A binder for this site has to cover exposed nonpolar side chains while satisfying the hydroxyls, histidines and backbone groups scattered among them, on a surface made largely of loops. The target is a dinitrogenase iron-molybdenum cofactor biosynthesis domain-containing protein from Bradyrhizobium, and the binder is a 123-residue nanobody. All structures and binding effects described here are computed, not measured.

Target sequence: MKIDSTTFGTITIDGKTYEHDVVVRLSGEIVKRKKKLSKKLHGTSHVLSEDEARFLFERGCDQVVIGSGQMGNVHLSPEAEAYFERKGCEVLLKPTPEAIQMFNRSRARRIGLFHVTC

Starting nanobody: QVQLQESGGGLVQAGGSLRLSCTTSGLISGIDPLSWFRQAPGEEREFVGAIQRTGSRTDYADSVKGRFTISRDNAKNTFYLQMNSLKTEDTAVYYCAALVQSPGNPLGFEIYWGQGTQVTVSS

Numbering runs sequentially along each chain and follows no antibody scheme. Each variant is made from, and compared with, the parent sequence, meaning the best design so far.

## Variant 1: P33A

P33, in the binder's CDR1, rests against target F8. Here's what P33A does to this binder: it raises predicted affinity, and the substitution is carried forward.

Alanine still touches F8, while binder D32 gains contact with target T7 and a hydrogen bond to the F8 backbone. Removing proline's ring may let the loop settle closer.

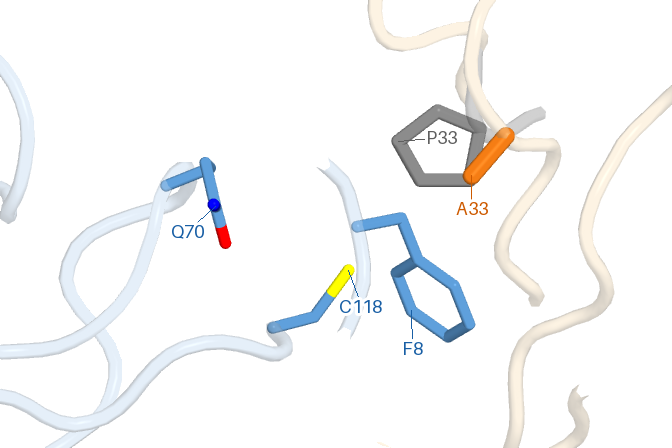
P33A beside target F8, Q70 and C118, with the old side chain gray, the new one orange and target residues blue. Only one of the repeated predictions is pictured each time, with dashes for its possible hydrogen bonds; the text follows the consensus of the predictions, so the two can differ.

## Variant 2: A33M/F109D/I111M

Binder A33 touches target F8; in CDR3, F109 lies against target T6 and P97, and I111 against target M71. Predicted affinity following these substitutions falls sharply from the parent's.

No reliable bound arrangement emerges. Burying aspartate's charge or crowding F8 could be costly, but the three effects cannot be separated.

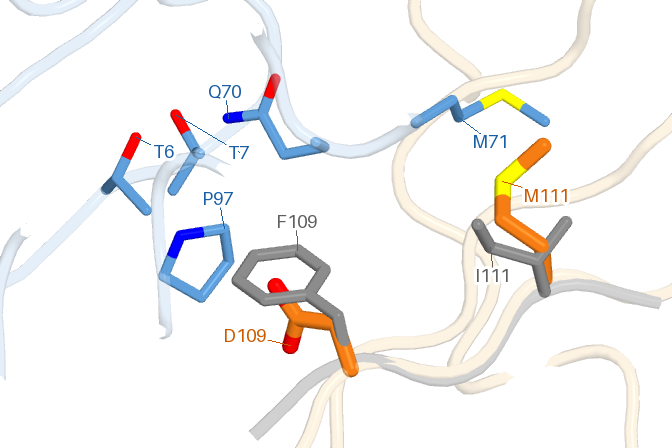
F109D and I111M laid onto the parent's pose, near target T6, M71 and P97.

## Variant 3: G108N

G108, in CDR3, makes no lasting contact with the target. Bottom line on G108N: predicted binding is essentially unaffected, and glycine stays.

Asparagine finds no steady partner either, which probably explains the tolerance.

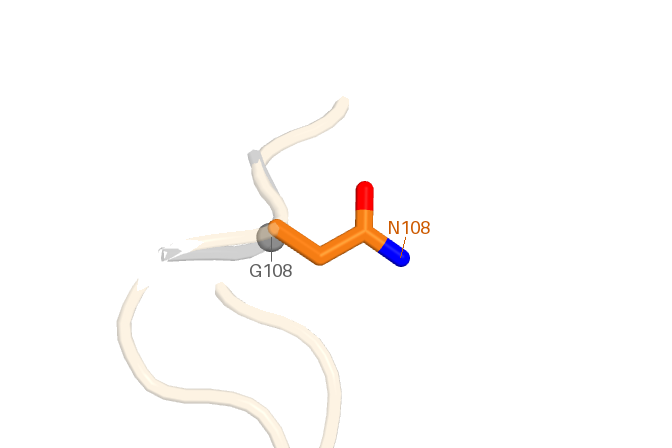
G108N, with no target residue near enough to draw.

## Variant 4: R53W/R57K/I111L

In CDR2, R53 has no steady target contact, while R57 touches target F8 and G9 and forms a salt bridge with E19. Binder I111 meets target M71. This combination is worth a look, because it greatly improves predicted binding. All three substitutions join the parent sequence.

W53 remains unengaged, and L111 only grazes M71. K57 lies against target G9 and T117 and hydrogen-bonds to the E19 backbone. Binder Q52 gains a hydrogen bond to the F8 backbone, and binder D59 gains one to target H46. In the framework, F47 trades H46 for M71, which W113 releases. Better hydrogen bonding around CDR2 may explain the gain, though this variant cannot assign credit to one substitution.

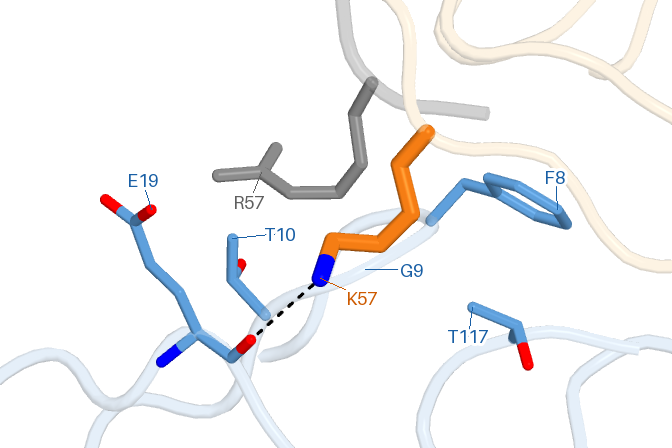
R57K among target F8, G9, E19 and T117.

## Variant 5: K57G/Q101L/L111Y

Binder K57 contacts target G9, T117 and E19. The binder's own Q101, in CDR3, hydrogen-bonds to the target T6 backbone, and L111 brushes target M71. This variant looks like a much worse binder than its parent in the predictions.

It cannot be placed confidently on the target. Two side chains that bond to backbone are gone and tyrosine adds bulk; any of these changes might be responsible.

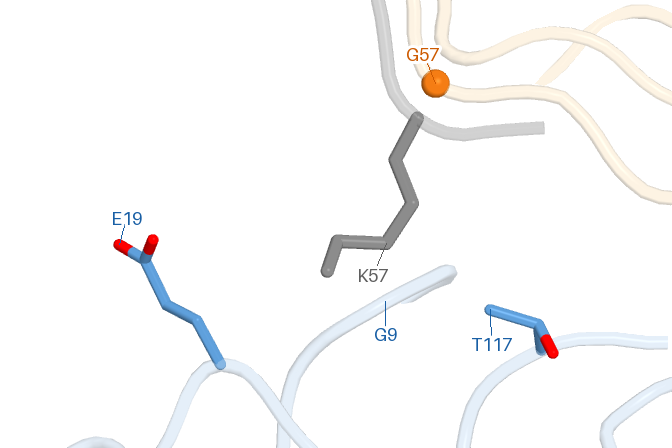
K57G near target G9, E19 and T117.

## Variant 6: D59H

D59, in CDR2, hydrogen-bonds to target H46, H115, T117 and the C118 backbone. Here's what D59H does: it lowers expected affinity steeply.

Histidine touches target F8 and T117 but makes none of those bonds, and binder Q52 and K57 lose their bonds to the target backbone. A compact carboxylate seems to organize this polar cluster in a way the ring cannot.

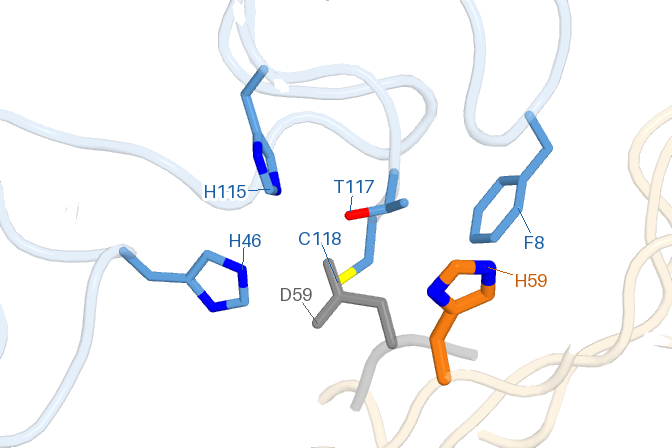
D59H among target H46, H115, T117 and C118.

## Variant 7: F109L

In the current parent, binder F109 sits against target T6, Q70 and P97. Modelled affinity following F109L decreases greatly.

Leucine reaches only Q70. Binder L99 also loses target Q70, and binder P106 loses target S5. Hydrophobicity alone appears insufficient: the broad ring may both span the patch and support the surrounding CDR3.

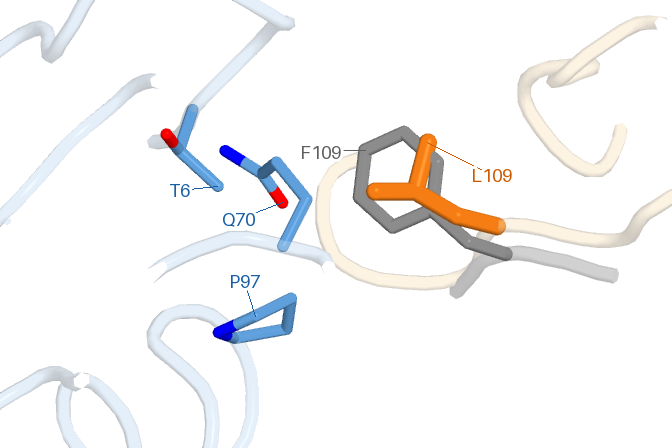
F109L beside target T6, Q70 and P97.

## Variant 8: K57R

This substitution restores arginine where binder K57 touches target G9 and T117 and bonds to the E19 backbone. Bottom line on K57R: poorer predicted binding.

Arginine hydrogen-bonds to the G9 and E19 backbones but gives up lysine's packing. Since both are positive, lysine's slimmer tip is the likely advantage. This isolated reversal suggests that R57K contributes to the gain in variant 4.

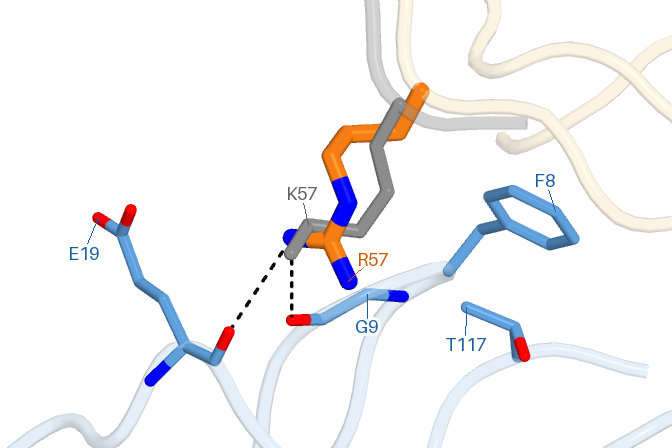
K57R near target F8, G9, E19 and T117.

## Variant 9: F109Y

F109Y adds a hydroxyl to the binder ring that spans target T6, Q70 and P97. It is worth a look, because it impairs predicted binding.

Tyrosine retains only P97. Its hydroxyl needs room and a polar partner, which may displace the ring.

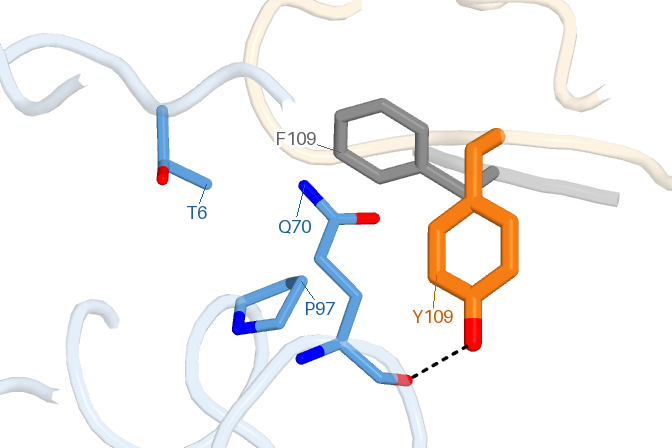
F109Y beside target T6, Q70 and P97.

## Variant 10: D59K

D59K reverses the charge of the binder residue bonded to target H46, H115, T117 and C118. As modelled, this variant looks like a far weaker binder than the parent sequence.

Lysine touches target F8 and T117, loses the hydrogen bonds and brings its positive charge near target K35. Binder D62 also lets go of H46, and binder K57 of T117. Repulsion may contribute, but the lost network is what this variant shares with D59H.

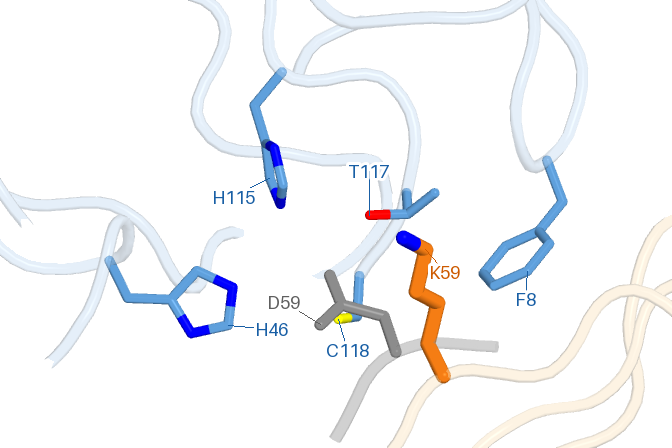
D59K among target F8, H46, H115 and T117.

## Variant 11: Q52W

Q52, in CDR2, rests on target F8 and hydrogen-bonds to its backbone. Here's what Q52W does: it sharply lowers computed affinity.

Tryptophan keeps both interactions and adds target G9 and T117, but the binder shifts. Its framework gains some contacts, while its D32 loses packing against target T7 and F8, and its F47 leaves target M71. The bulky ring probably makes its new contacts at the expense of the overall fit.

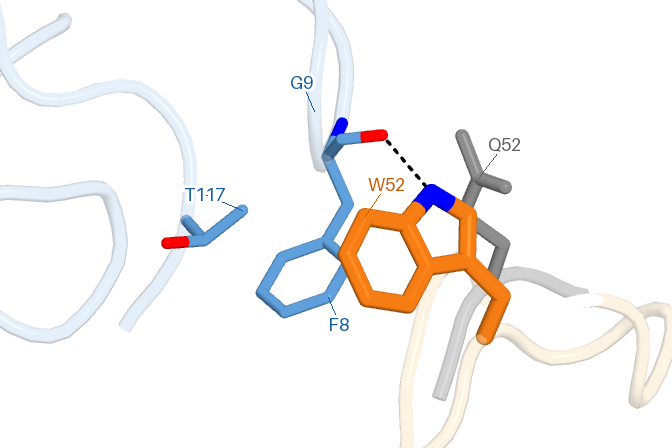
Q52W against target F8, G9 and T117.

## Variant 12: L107W

L107, in CDR3, nestles against target S5 and the target's helical residues P97, I100 and Q101. Predicted affinity following L107W drops far below the parent's.

Tryptophan keeps I100 and Q101 and reaches target D4, bonding to its backbone. It loses S5 and P97, however, and binder P106 also loses S5. The indole seems too large to sit where leucine does.

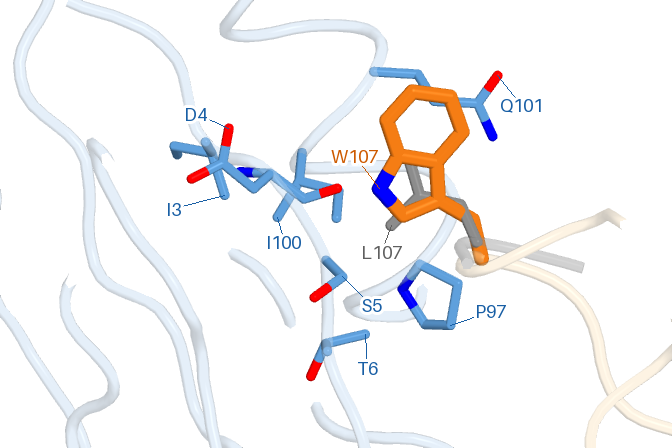
L107W near target D4, S5, P97, I100 and Q101.

## Variant 13: K57R/P106L/L111I

Binder K57 engages target G9, T117 and E19; in CDR3, P106 touches target S5 and L111 skims target M71. Bottom line on this trio: weaker predicted binding.

R57 touches target F8 and forms a salt bridge with E19, L106 keeps S5, and I111 packs against M71. Yet three gains from variant 4 disappear: binder F47's contact with M71, Q52's bond to the F8 backbone and D59's bond to target H46. These losses plausibly outweigh the salt bridge, though no single cause is isolated.

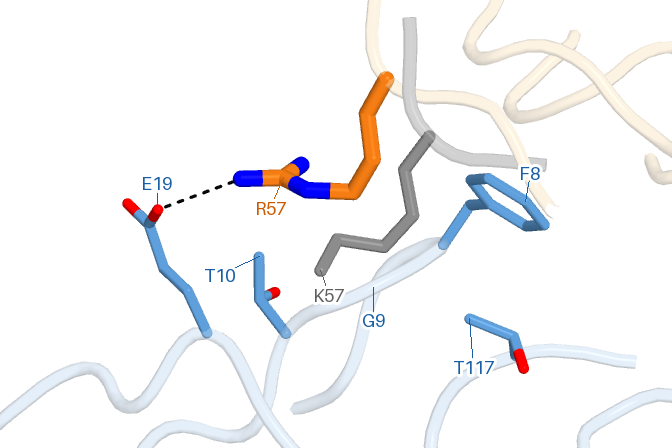
K57R in this triple variant, near target F8, G9, E19 and T117.

## Variant 14: K57R/P106I/L111I

The same binder positions change, with isoleucine now replacing the proline beside target S5. The combination is worth a look, because it severely impairs modelled binding.

I106 keeps S5, the salt bridge to target E19 returns, and the same three interactions vanish. Only position 106 differs from variant 13, so isoleucine appears less suitable than leucine in this background. The contacts do not explain why; branching next to the backbone might strain the loop.

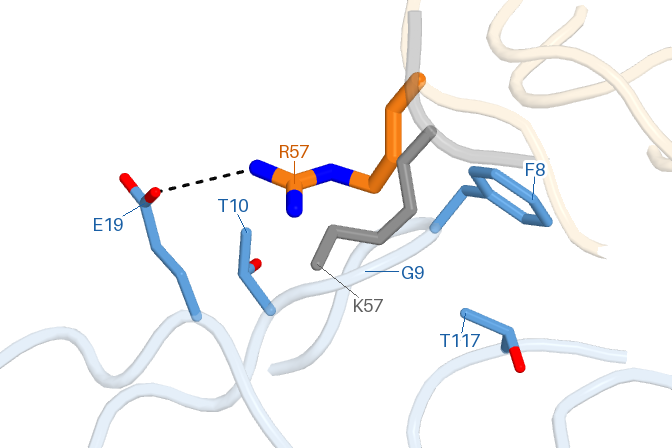
K57R in the P106I-containing variant, near target F8, G9, E19 and T117.

## Variant 15: F109N

F109N puts a small amide in place of the binder ring covering target T6, Q70 and P97. In the predictions, this variant looks like a worse binder than its parent.

Asparagine scarcely reaches Q70 and P97, and binder F37 loses target M71. Incomplete coverage again seems the likely cost, although the contacts leave unexplained why leucine fares worse still.

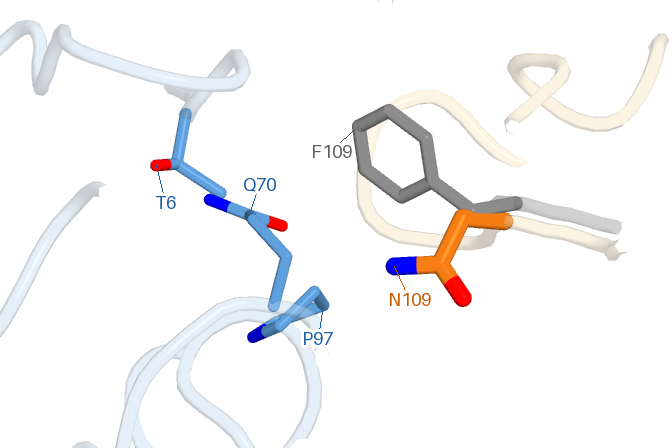
F109N beside target T6, Q70 and P97.

## Variant 16: L107F

Binder L107 contacts target S5, P97, I100 and Q101. Here's what L107F does: it leaves predicted affinity about the same, so leucine stays.

Phenylalanine preserves those contacts and adds target D4. Set beside L107W, this suggests that keeping S5 and P97 matters more than reaching D4.

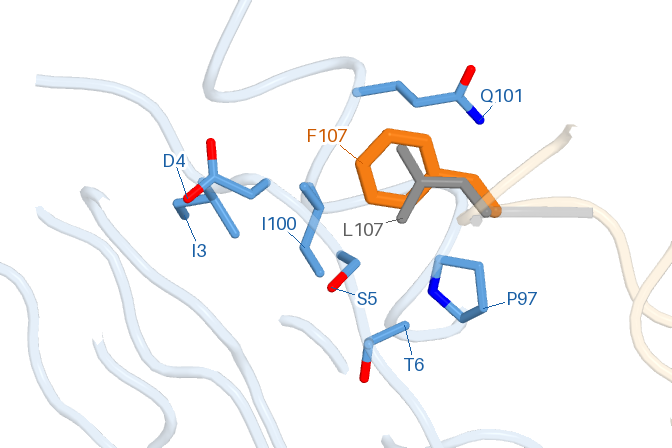
L107F near target D4, S5, P97, I100 and Q101.

## Variant 17: D32S

D32, in CDR1, touches target T7 and F8 and hydrogen-bonds to the F8 backbone. Expected affinity following D32S is roughly maintained, and the parent sequence keeps aspartate.

Serine retains the hydrogen bond without the packing, so neither that packing nor the charge seems essential.

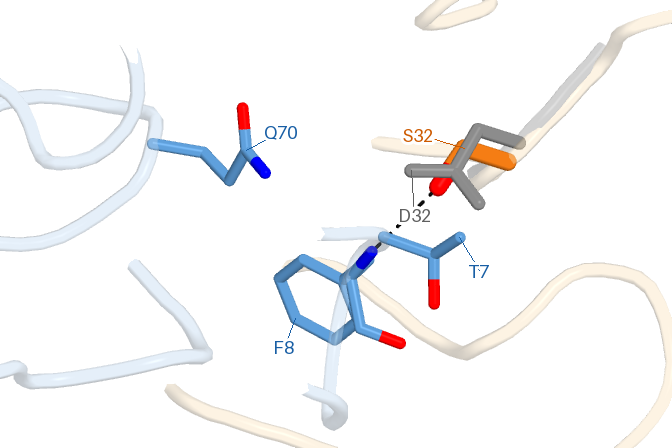
D32S beside target T7, F8 and Q70.

## What the predictions favor

The best design overall is variant 4, carrying P33A/R53W/R57K/I111L. Its interface is confidently modelled, and it is predicted to bind far better than the starting nanobody.

Final sequence: QVQLQESGGGLVQAGGSLRLSCTTSGLISGIDALSWFRQAPGEEREFVGAIQWTGSKTDYADSVKGRFTISRDNAKNTFYLQMNSLKTEDTAVYYCAALVQSPGNPLGFELYWGQGTQVTVSS

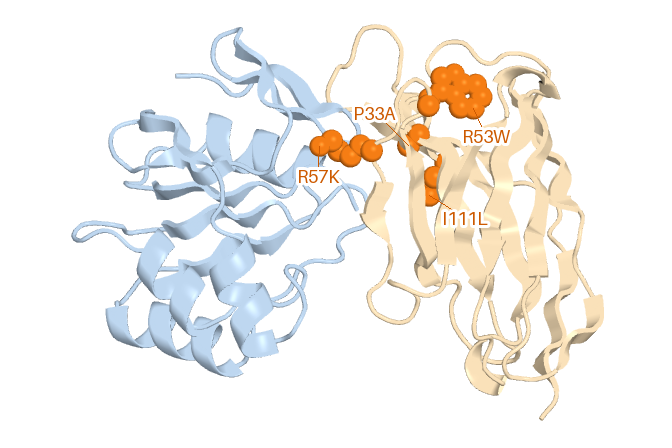
The final complex, with the target pale blue, the binder pale orange and side chains that differ from the start as orange spheres.

Around target F8, the predictions favor modest side chains: binder A33, A50 and Q52, with positions 32 and 52 hydrogen-bonding to the target backbone. Nearby, they prefer lysine to arginine at binder 57, and strongly favor aspartate at 59 facing target H46, H115, T117 and C118. Framework D62 extends that polar network to target T44, while binder F37, F47 and L99 cover target M71, although none of these four is varied.

In CDR3, the predictions favor phenylalanine at 109 across target T6, Q70 and P97, and leucine or phenylalanine at 107 against the helix. Binder Q101 and P106 are sensible to retain, though they are changed only in combinations. Positions 32 and 108 tolerate the small polar replacements tried.

The changes to avoid, on this computed evidence, are tryptophan at binder 52 or 107, loss of the carboxylate at 59, and smaller or more polar residues at 109. An added contact appears to be a poor trade here when it dislodges those already in place.